The target was an SRPBCC family protein from Actinomycetota: MTSVEISRTLVKSPPELWSELQGDRLTEAVDGRITESSEPERTLAWAGRGASGTVRLESSSWGTKVTLTAEIEEQVADVGLWERMRGMQPPPPRAPEVERRLEALLDELGQAHKQPFTRD

The starting binder was a nanobody (VHH): EVQLVESGGGLVQPGGSLTLSCAASGFTFSPSLMAWYRQAPGKKRELVAYILNVGLTKYMDSVKGRFTISRDNAKNSVYLQMNSLRAEDTAVYYCAKGRGGLLEIDAEGFNYWGQGTLVTVSS

Predicted structure:
């Protein structure tokens, strides 16, 4: 079980960020569902395939600190088993991908206004 | 490429004033949050003030009422008016530009930094 914790301080109000977290953005980022929600405490819990975690919003003088946590079940196969299968490597760790998706979620939450970018 | 150049630093007596300027060059696709940071010798770089593209501002508590951040988007410039300067304001001041459209104020959220301009408030 690998733990990840990341945070950003975003220039958006807690109610604004709370509203954005109620959509599909969180569940798509974690490939899962919201399992607990407390608006007064500004916390969410989620569960997905082989991972679970939380979102917490805290007011600060500069903005809102958004903290994401995840507990990831690594599928680290028995090294002896992999070696006996001759040349098979263990599956890559899942934690870096989960962290990358959570960082992307923070980037999306941090966008000032949702307007389509002009594309080439 | 984006380049940020600070100017206006110097030696000033306590109670004095300085205006820092930050000129940006290059193309940006989206409006950016702009900030001033400072770093005193032996201390961590700290956020002094930020300004959103729409003009909304915030300040650290110790400079509120003395410092004013402003921007001129037509000139791609950001300013920091510093009044009633104190010895503890002595630092290298840095202009920083946020990633396009992103409203994040952690240092990692700024993708361009100026070289810094030294402000010395004599004691």

Residues are numbered sequentially along each chain, not by an antibody scheme. The site comprised a target strand running through Arg8, Thr9 and Leu10 into a loop at Val11, the end of a helix and the loop beyond it (Asp107 to Ala112), and a loop bearing Trp62. The binder's CDR3 lay along the strand and helix end, making backbone hydrogen bonds, while its CDR2 and framework residues Leu47 and Met60 gathered around target Trp62. All structures and binding effects here came from computation rather than experiment.

The first round combined Y50M and R99F. Binder Tyr50, in CDR2, had rested against target Val11 and Trp62 and hydrogen-bonded to the Trp62 backbone, while Arg99, in CDR3, had formed a salt bridge with target Asp107. Adding these replacements was predicted to make binding far weaker, and the starting design remained the incumbent. The variant could not be placed reliably on the target. Neither new side chain could make its predecessor's polar interaction, a plausible cost, but the two effects could not be separated.

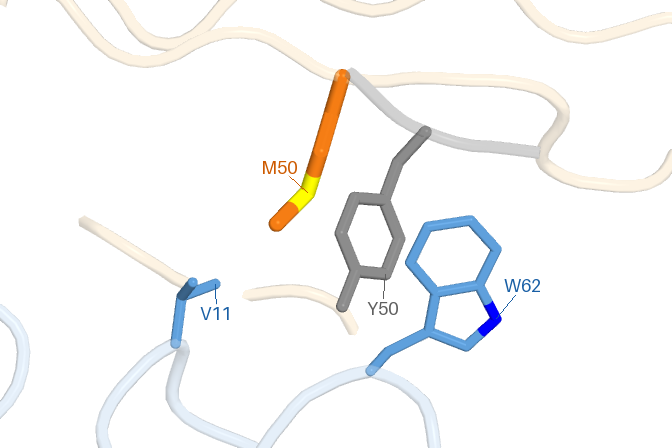
Y50M beside target Val11 and Trp62, with the old side chain in gray, the new one in orange and target residues in blue. The close-ups each come from a single predicted structure, whose polar contacts are dashed; a bond that most other predictions lack is treated as absent in the text.

Round two paired F29Y with L102G. Binder Phe29, in CDR1, had no consistent contact with the target, whereas Leu102, in CDR3, had leaned on target Asp107 and Gly110. After these replacements the binder showed a predicted gain in affinity and became the incumbent. Its Tyr29 stayed out of the interface, Gly102 only grazed target Gly110 and Gln111, and the salt bridge from binder Arg99 was gone. Lost contacts do not explain a gain. Perhaps glycine eased the loop's turn, or a leucine was poorly suited beside an aspartate, but neither replacement was tested alone.

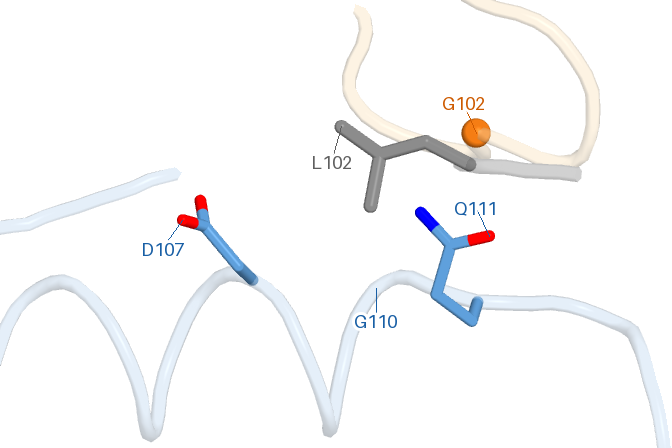
L102G with target Asp107, Gly110 and Gln111.

Next came G101A and L103W, both in CDR3. The backbone of binder Gly101 had bonded to that of target Ala112. Binder Leu103 had made backbone hydrogen bonds with target Val11 and Gly110, nestling among Val11, Lys12, Gln111 and Ala112. For binding to the target, the pair was computed to be very harmful, and it was dropped. No dependable bound structure emerged. Added bulk at either position may have kept the loop from coming close enough to pair its backbone with the target.

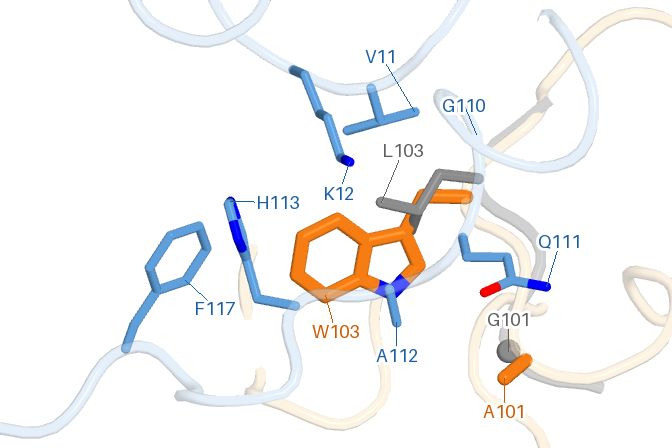
L103W and G101A among target Val11, Lys12, Gly110, Gln111, Ala112, His113 and Phe117.

Round four tried Y50S and L103I, replacing the binder tyrosine that spanned target Val11 and Trp62 and the leucine that bridged target Val11 and Gly110. Together they were expected to weaken binding greatly, so the incumbent stood. The variant's position on the target was uncertain. Serine is probably too short to do the tyrosine's work, and isoleucine branches next to a backbone that was closely engaged, so either could have been responsible.

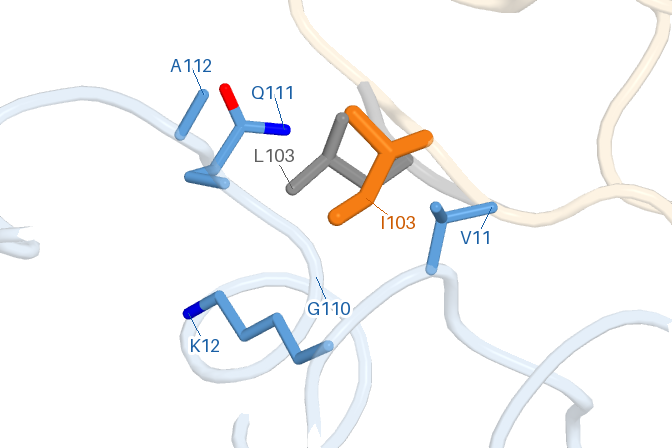
L103I, laid onto the earlier design's pose, with target Val11, Lys12, Gly110, Gln111 and Ala112.

Round five made K58R and Y59N in CDR2, where binder Lys58 had lain against target Trp62 and Tyr59 had only brushed it. Afterward, modelled affinity was about level with the incumbent's, and neither was kept. Binder Arg58 still met the tryptophan and added a hydrogen bond to the backbone of target Ser61, while binder Asn59 remained marginal. Lysine and arginine both offer a long, positively charged side chain to an aromatic ring, which may be why little changed.

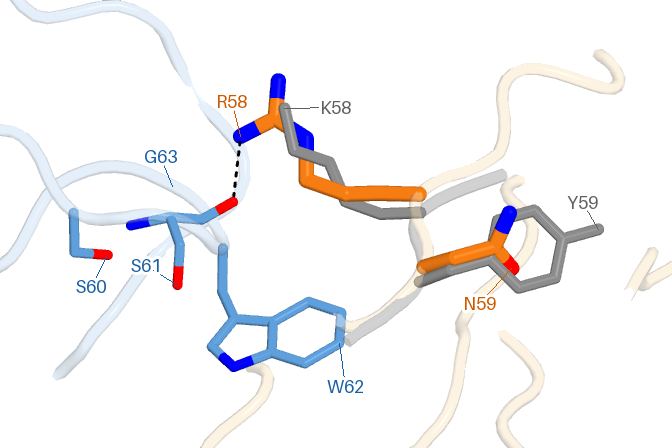
K58R and Y59N beside target Ser60, Ser61, Trp62 and Gly63.

In round six, K58R came with E104I. Binder Lys58 had touched target Trp62, and Glu104, in CDR3, had lain against target Arg8 in a salt bridge. This pair was predicted to benefit binding, and both replacements entered the incumbent. Binder Arg58 kept the tryptophan contact, and Ile104 fitted against target Arg8, Leu10 and Gly110. A hydrophobic side chain plausibly suited that patch between strand and helix, since an exposed salt bridge often yields little once the cost of shedding water is paid. The previous round pointed toward E104I as the cause, without isolating it.

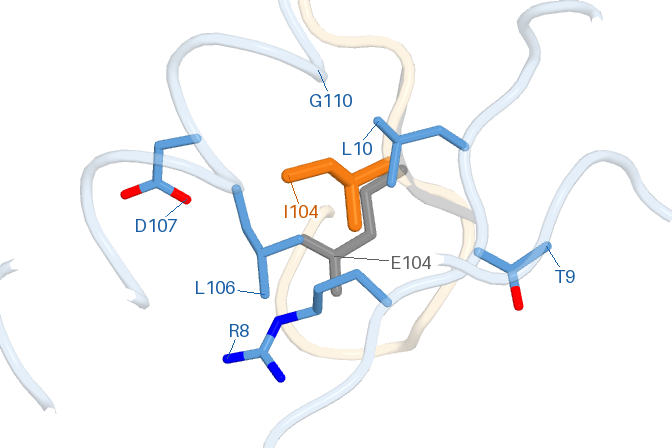
E104I with target Arg8, Thr9, Leu10, Leu106, Asp107 and Gly110.

Round seven brought Y50E and G101V. Binder Tyr50 had still covered target Val11 and Trp62, and binder Gly101 had held its backbone bond to target Ala112. Adding the two was predicted to loosen binding severely, and they were discarded. There was no trustworthy complex to inspect. A carboxylate would be an awkward neighbor for those nonpolar side chains, and valine might not tolerate a turn that glycine adopts easily.

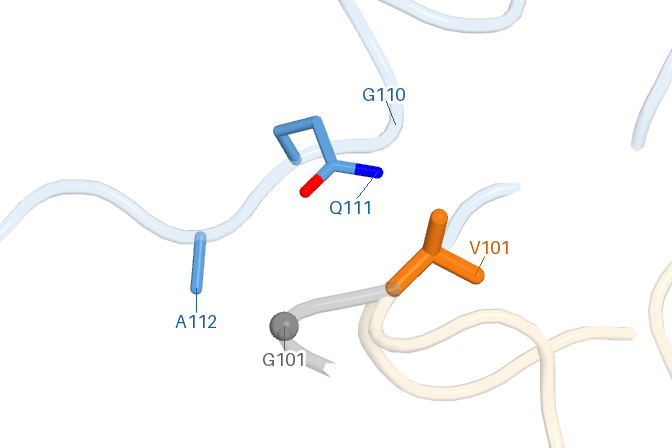
G101V, laid onto the earlier design's pose, near target Gly110, Gln111 and Ala112.

Round eight combined Y50H with the reversion R58K. Both old binder residues had contacted target Trp62, the tyrosine also bonding to its backbone and touching target Val11. After the change, the binder showed a large computed loss in affinity relative to the incumbent, which stayed. Binder His50 still touched both target residues but lacked the hydrogen bond. Binder Lys58 met target Ser61 and Trp62 and bonded to the Ser61 backbone, while binder Ile104 lost touch with target Gly110. A ring alone seemed insufficient at position 50, suggesting that the reach of the tyrosine hydroxyl mattered.

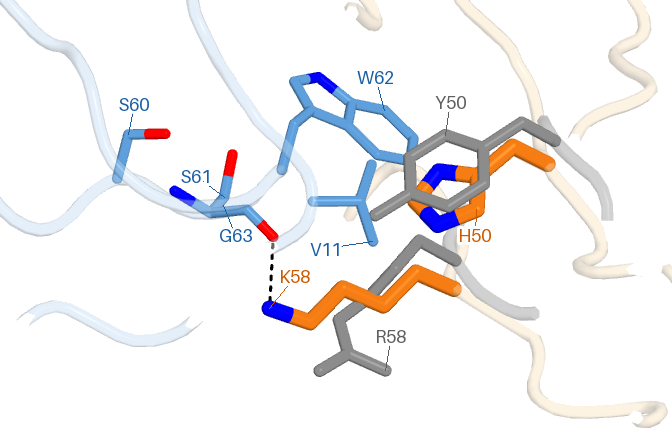
R58K and Y50H with target Val11, Ser60, Ser61, Trp62 and Gly63.

R58V and G102A followed. Binder Arg58 had rested on target Trp62, and binder Gly102 had skimmed target Gly110 and Gln111. For modelled binding, the pair was essentially inconsequential, and it was not adopted. The valine retained the tryptophan contact, and the alanine was as peripheral as the glycine. Apparently position 58 could serve without a positive charge, and position 102 had room for a methyl group.

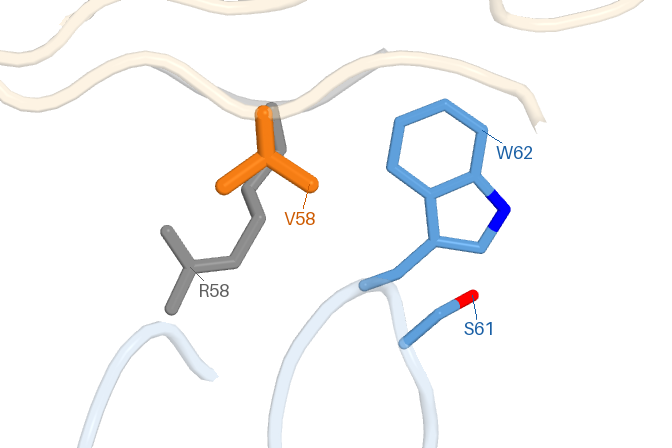
R58V beside target Ser61 and Trp62.

Round ten introduced I105H and D106T in CDR3. Binder Ile105 had paired its backbone with target Thr9 and touched both Thr9 and Trp62. Binder Asp106 had contacted target Arg8 and Thr9, hydrogen-bonding to the latter's backbone. These replacements were expected to make binding much weaker, leaving the incumbent in place. No convincing binding geometry was found. A polar ring at 105 or the loss of the carboxylate at 106 may have upset the pairing along the target strand.

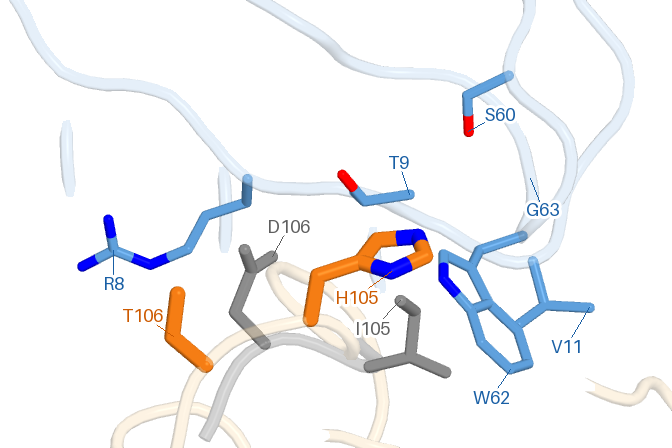
I105H and D106T, laid onto the earlier design's pose, with target Arg8, Thr9, Val11, Ser60, Trp62 and Gly63.

Round eleven tried R58K and G102S, at the binder arginine lying on target Trp62 and the glycine lightly touching target Gly110 and Gln111. The variant showed rough parity in predicted affinity and did not displace the incumbent. Binder Lys58 kept the tryptophan contact and bonded to the backbone of target Ser61, while binder Ser102 stayed at the fringe. With R58K tolerated here, Y50H became the likelier source of the loss in round eight.

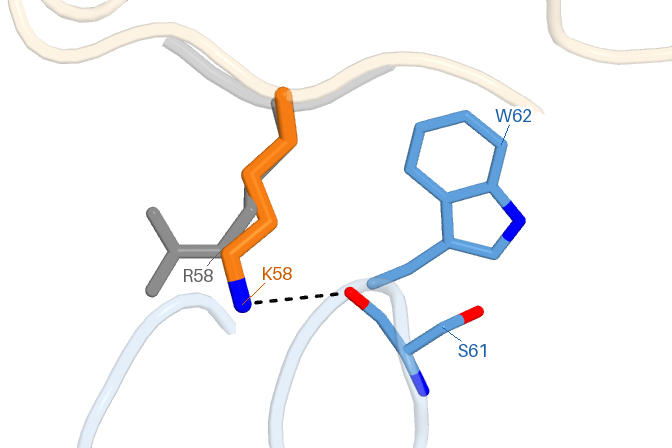
R58K beside target Ser61 and Trp62.

Round twelve paired I105V with E108P, both in CDR3. Binder Ile105 had engaged target Thr9 and Trp62, whereas binder Glu108 had scarcely reached target Arg8. The combination was computed to be beneficial for binding and became the incumbent. Binder Val105 preserved the backbone bond and packing with target Thr9 but gave up the tryptophan, and binder Pro108 settled against target Arg8. Valine favors an extended backbone, as isoleucine does, and proline may have stiffened the loop while adding contact, though their shares were unresolved.

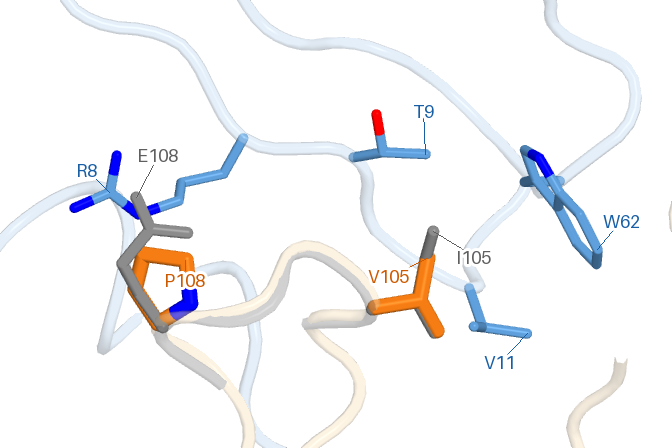
I105V and E108P with target Arg8, Thr9, Val11 and Trp62.

Round thirteen made P31G in CDR1 and T57K in CDR2. Neither binder Pro31 nor Thr57 had a persistent target contact. Adding the pair was predicted to leave binding about the same, and the incumbent was retained. The new residues also stayed clear of the target, which probably explained the result. A hydrogen bond appeared between binder Arg58 and the backbone of target Ser61, to no evident advantage.

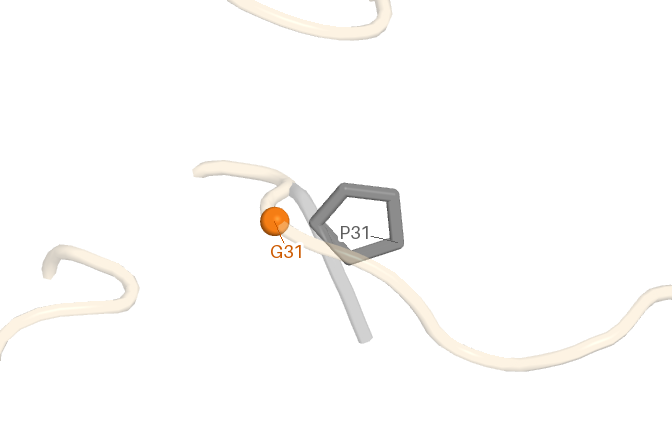
P31G, with no target residue close enough to be drawn.

In round fourteen, Y50S came with Y59D. Binder Tyr50 had provided its packing and hydrogen bond at target Val11 and Trp62, while binder Tyr59 had only a glancing contact with the tryptophan. After these replacements, modelled affinity fell far below the incumbent's, and they were set aside. Both new residues hardly reached target Trp62. Binder Leu33 now touched target Val11, and binder Arg58 bonded to the backbone of target Ser61, evidently without compensating. Losing Tyr50 was the likeliest cause, although the new charge at 59 could have contributed.

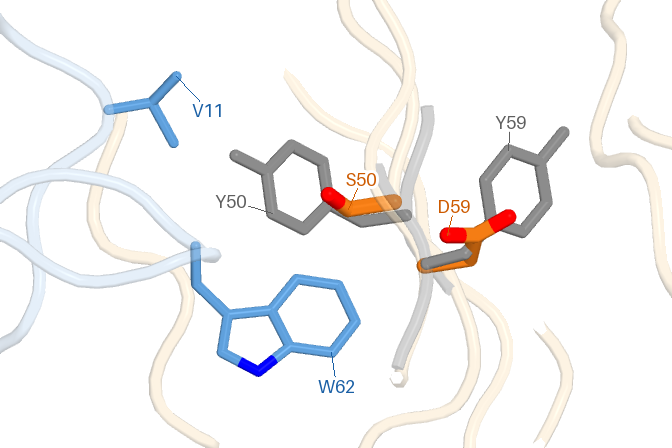
Y50S and Y59D beside target Val11 and Trp62.

Round fifteen combined P31G with L56I. Binder Pro31 had stood apart from the target, and Leu56, in CDR2, had just brushed target Val11. For predicted binding, the pair was of little consequence and was not taken up. Neither new residue held a steady contact, consistent with both being peripheral. A hydrogen bond that the incumbent's Arg58 made to the backbone of target Trp62 disappeared without apparent cost.

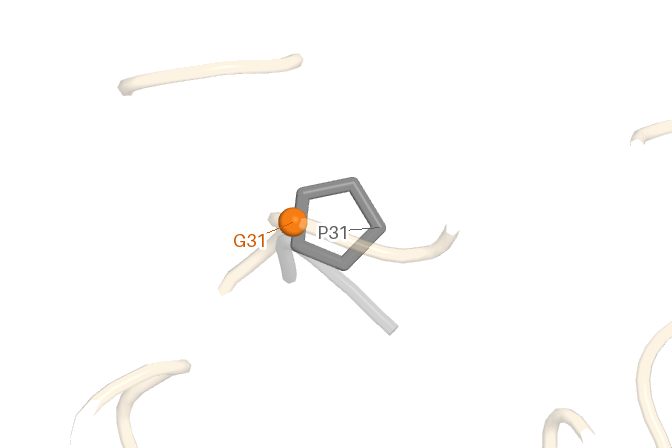
The P31G replacement, with no target residue within drawing range.

The best design overall was the incumbent from round twelve: EVQLVESGGGLVQPGGSLTLSCAASGFTYSPSLMAWYRQAPGKKRELVAYILNVGLTRYMDSVKGRFTISRDNAKNSVYLQMNSLRAEDTAVYYCAKGRGGGLIVDAPGFNYWGQGTLVTVSS

It carried F29Y, K58R, L102G, E104I, I105V and E108P, had a confidently modelled interface, and was predicted to bind far better than the starting nanobody.

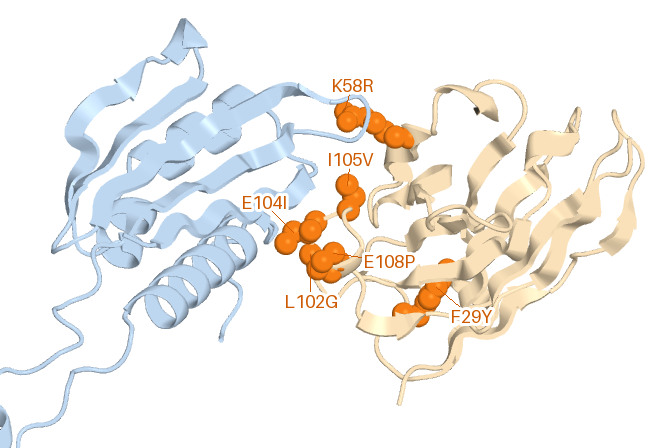
The whole final complex, with the target in pale blue, the binder in pale orange and side chains that differ from the start as orange spheres.

Taken together, the predictions favored a binder whose CDR3 backbone bonded to target Thr9, Val11, Gly110 and Ala112. The preferred loop had Gly101 and Leu103, a small residue at 102 (glycine, alanine or serine), a hydrophobic isoleucine at 104, a beta-branched residue at 105, Asp106 and Pro108. Around target Val11 and Trp62, they favored binder Tyr50, with both ring and hydroxyl, supported by Leu47, Leu52 and Met60, which were never varied. Binder position 58 accepted arginine, lysine or valine, and extra hydrogen bonds there brought no clear reward. The changes to avoid were replacing Tyr50, enlarging Gly101, reshaping Leu103 and combining His105 with Thr106. Each accompanied a large predicted loss, though replacements always came in pairs, so the case against any single one remained an inference, strongest at position 50.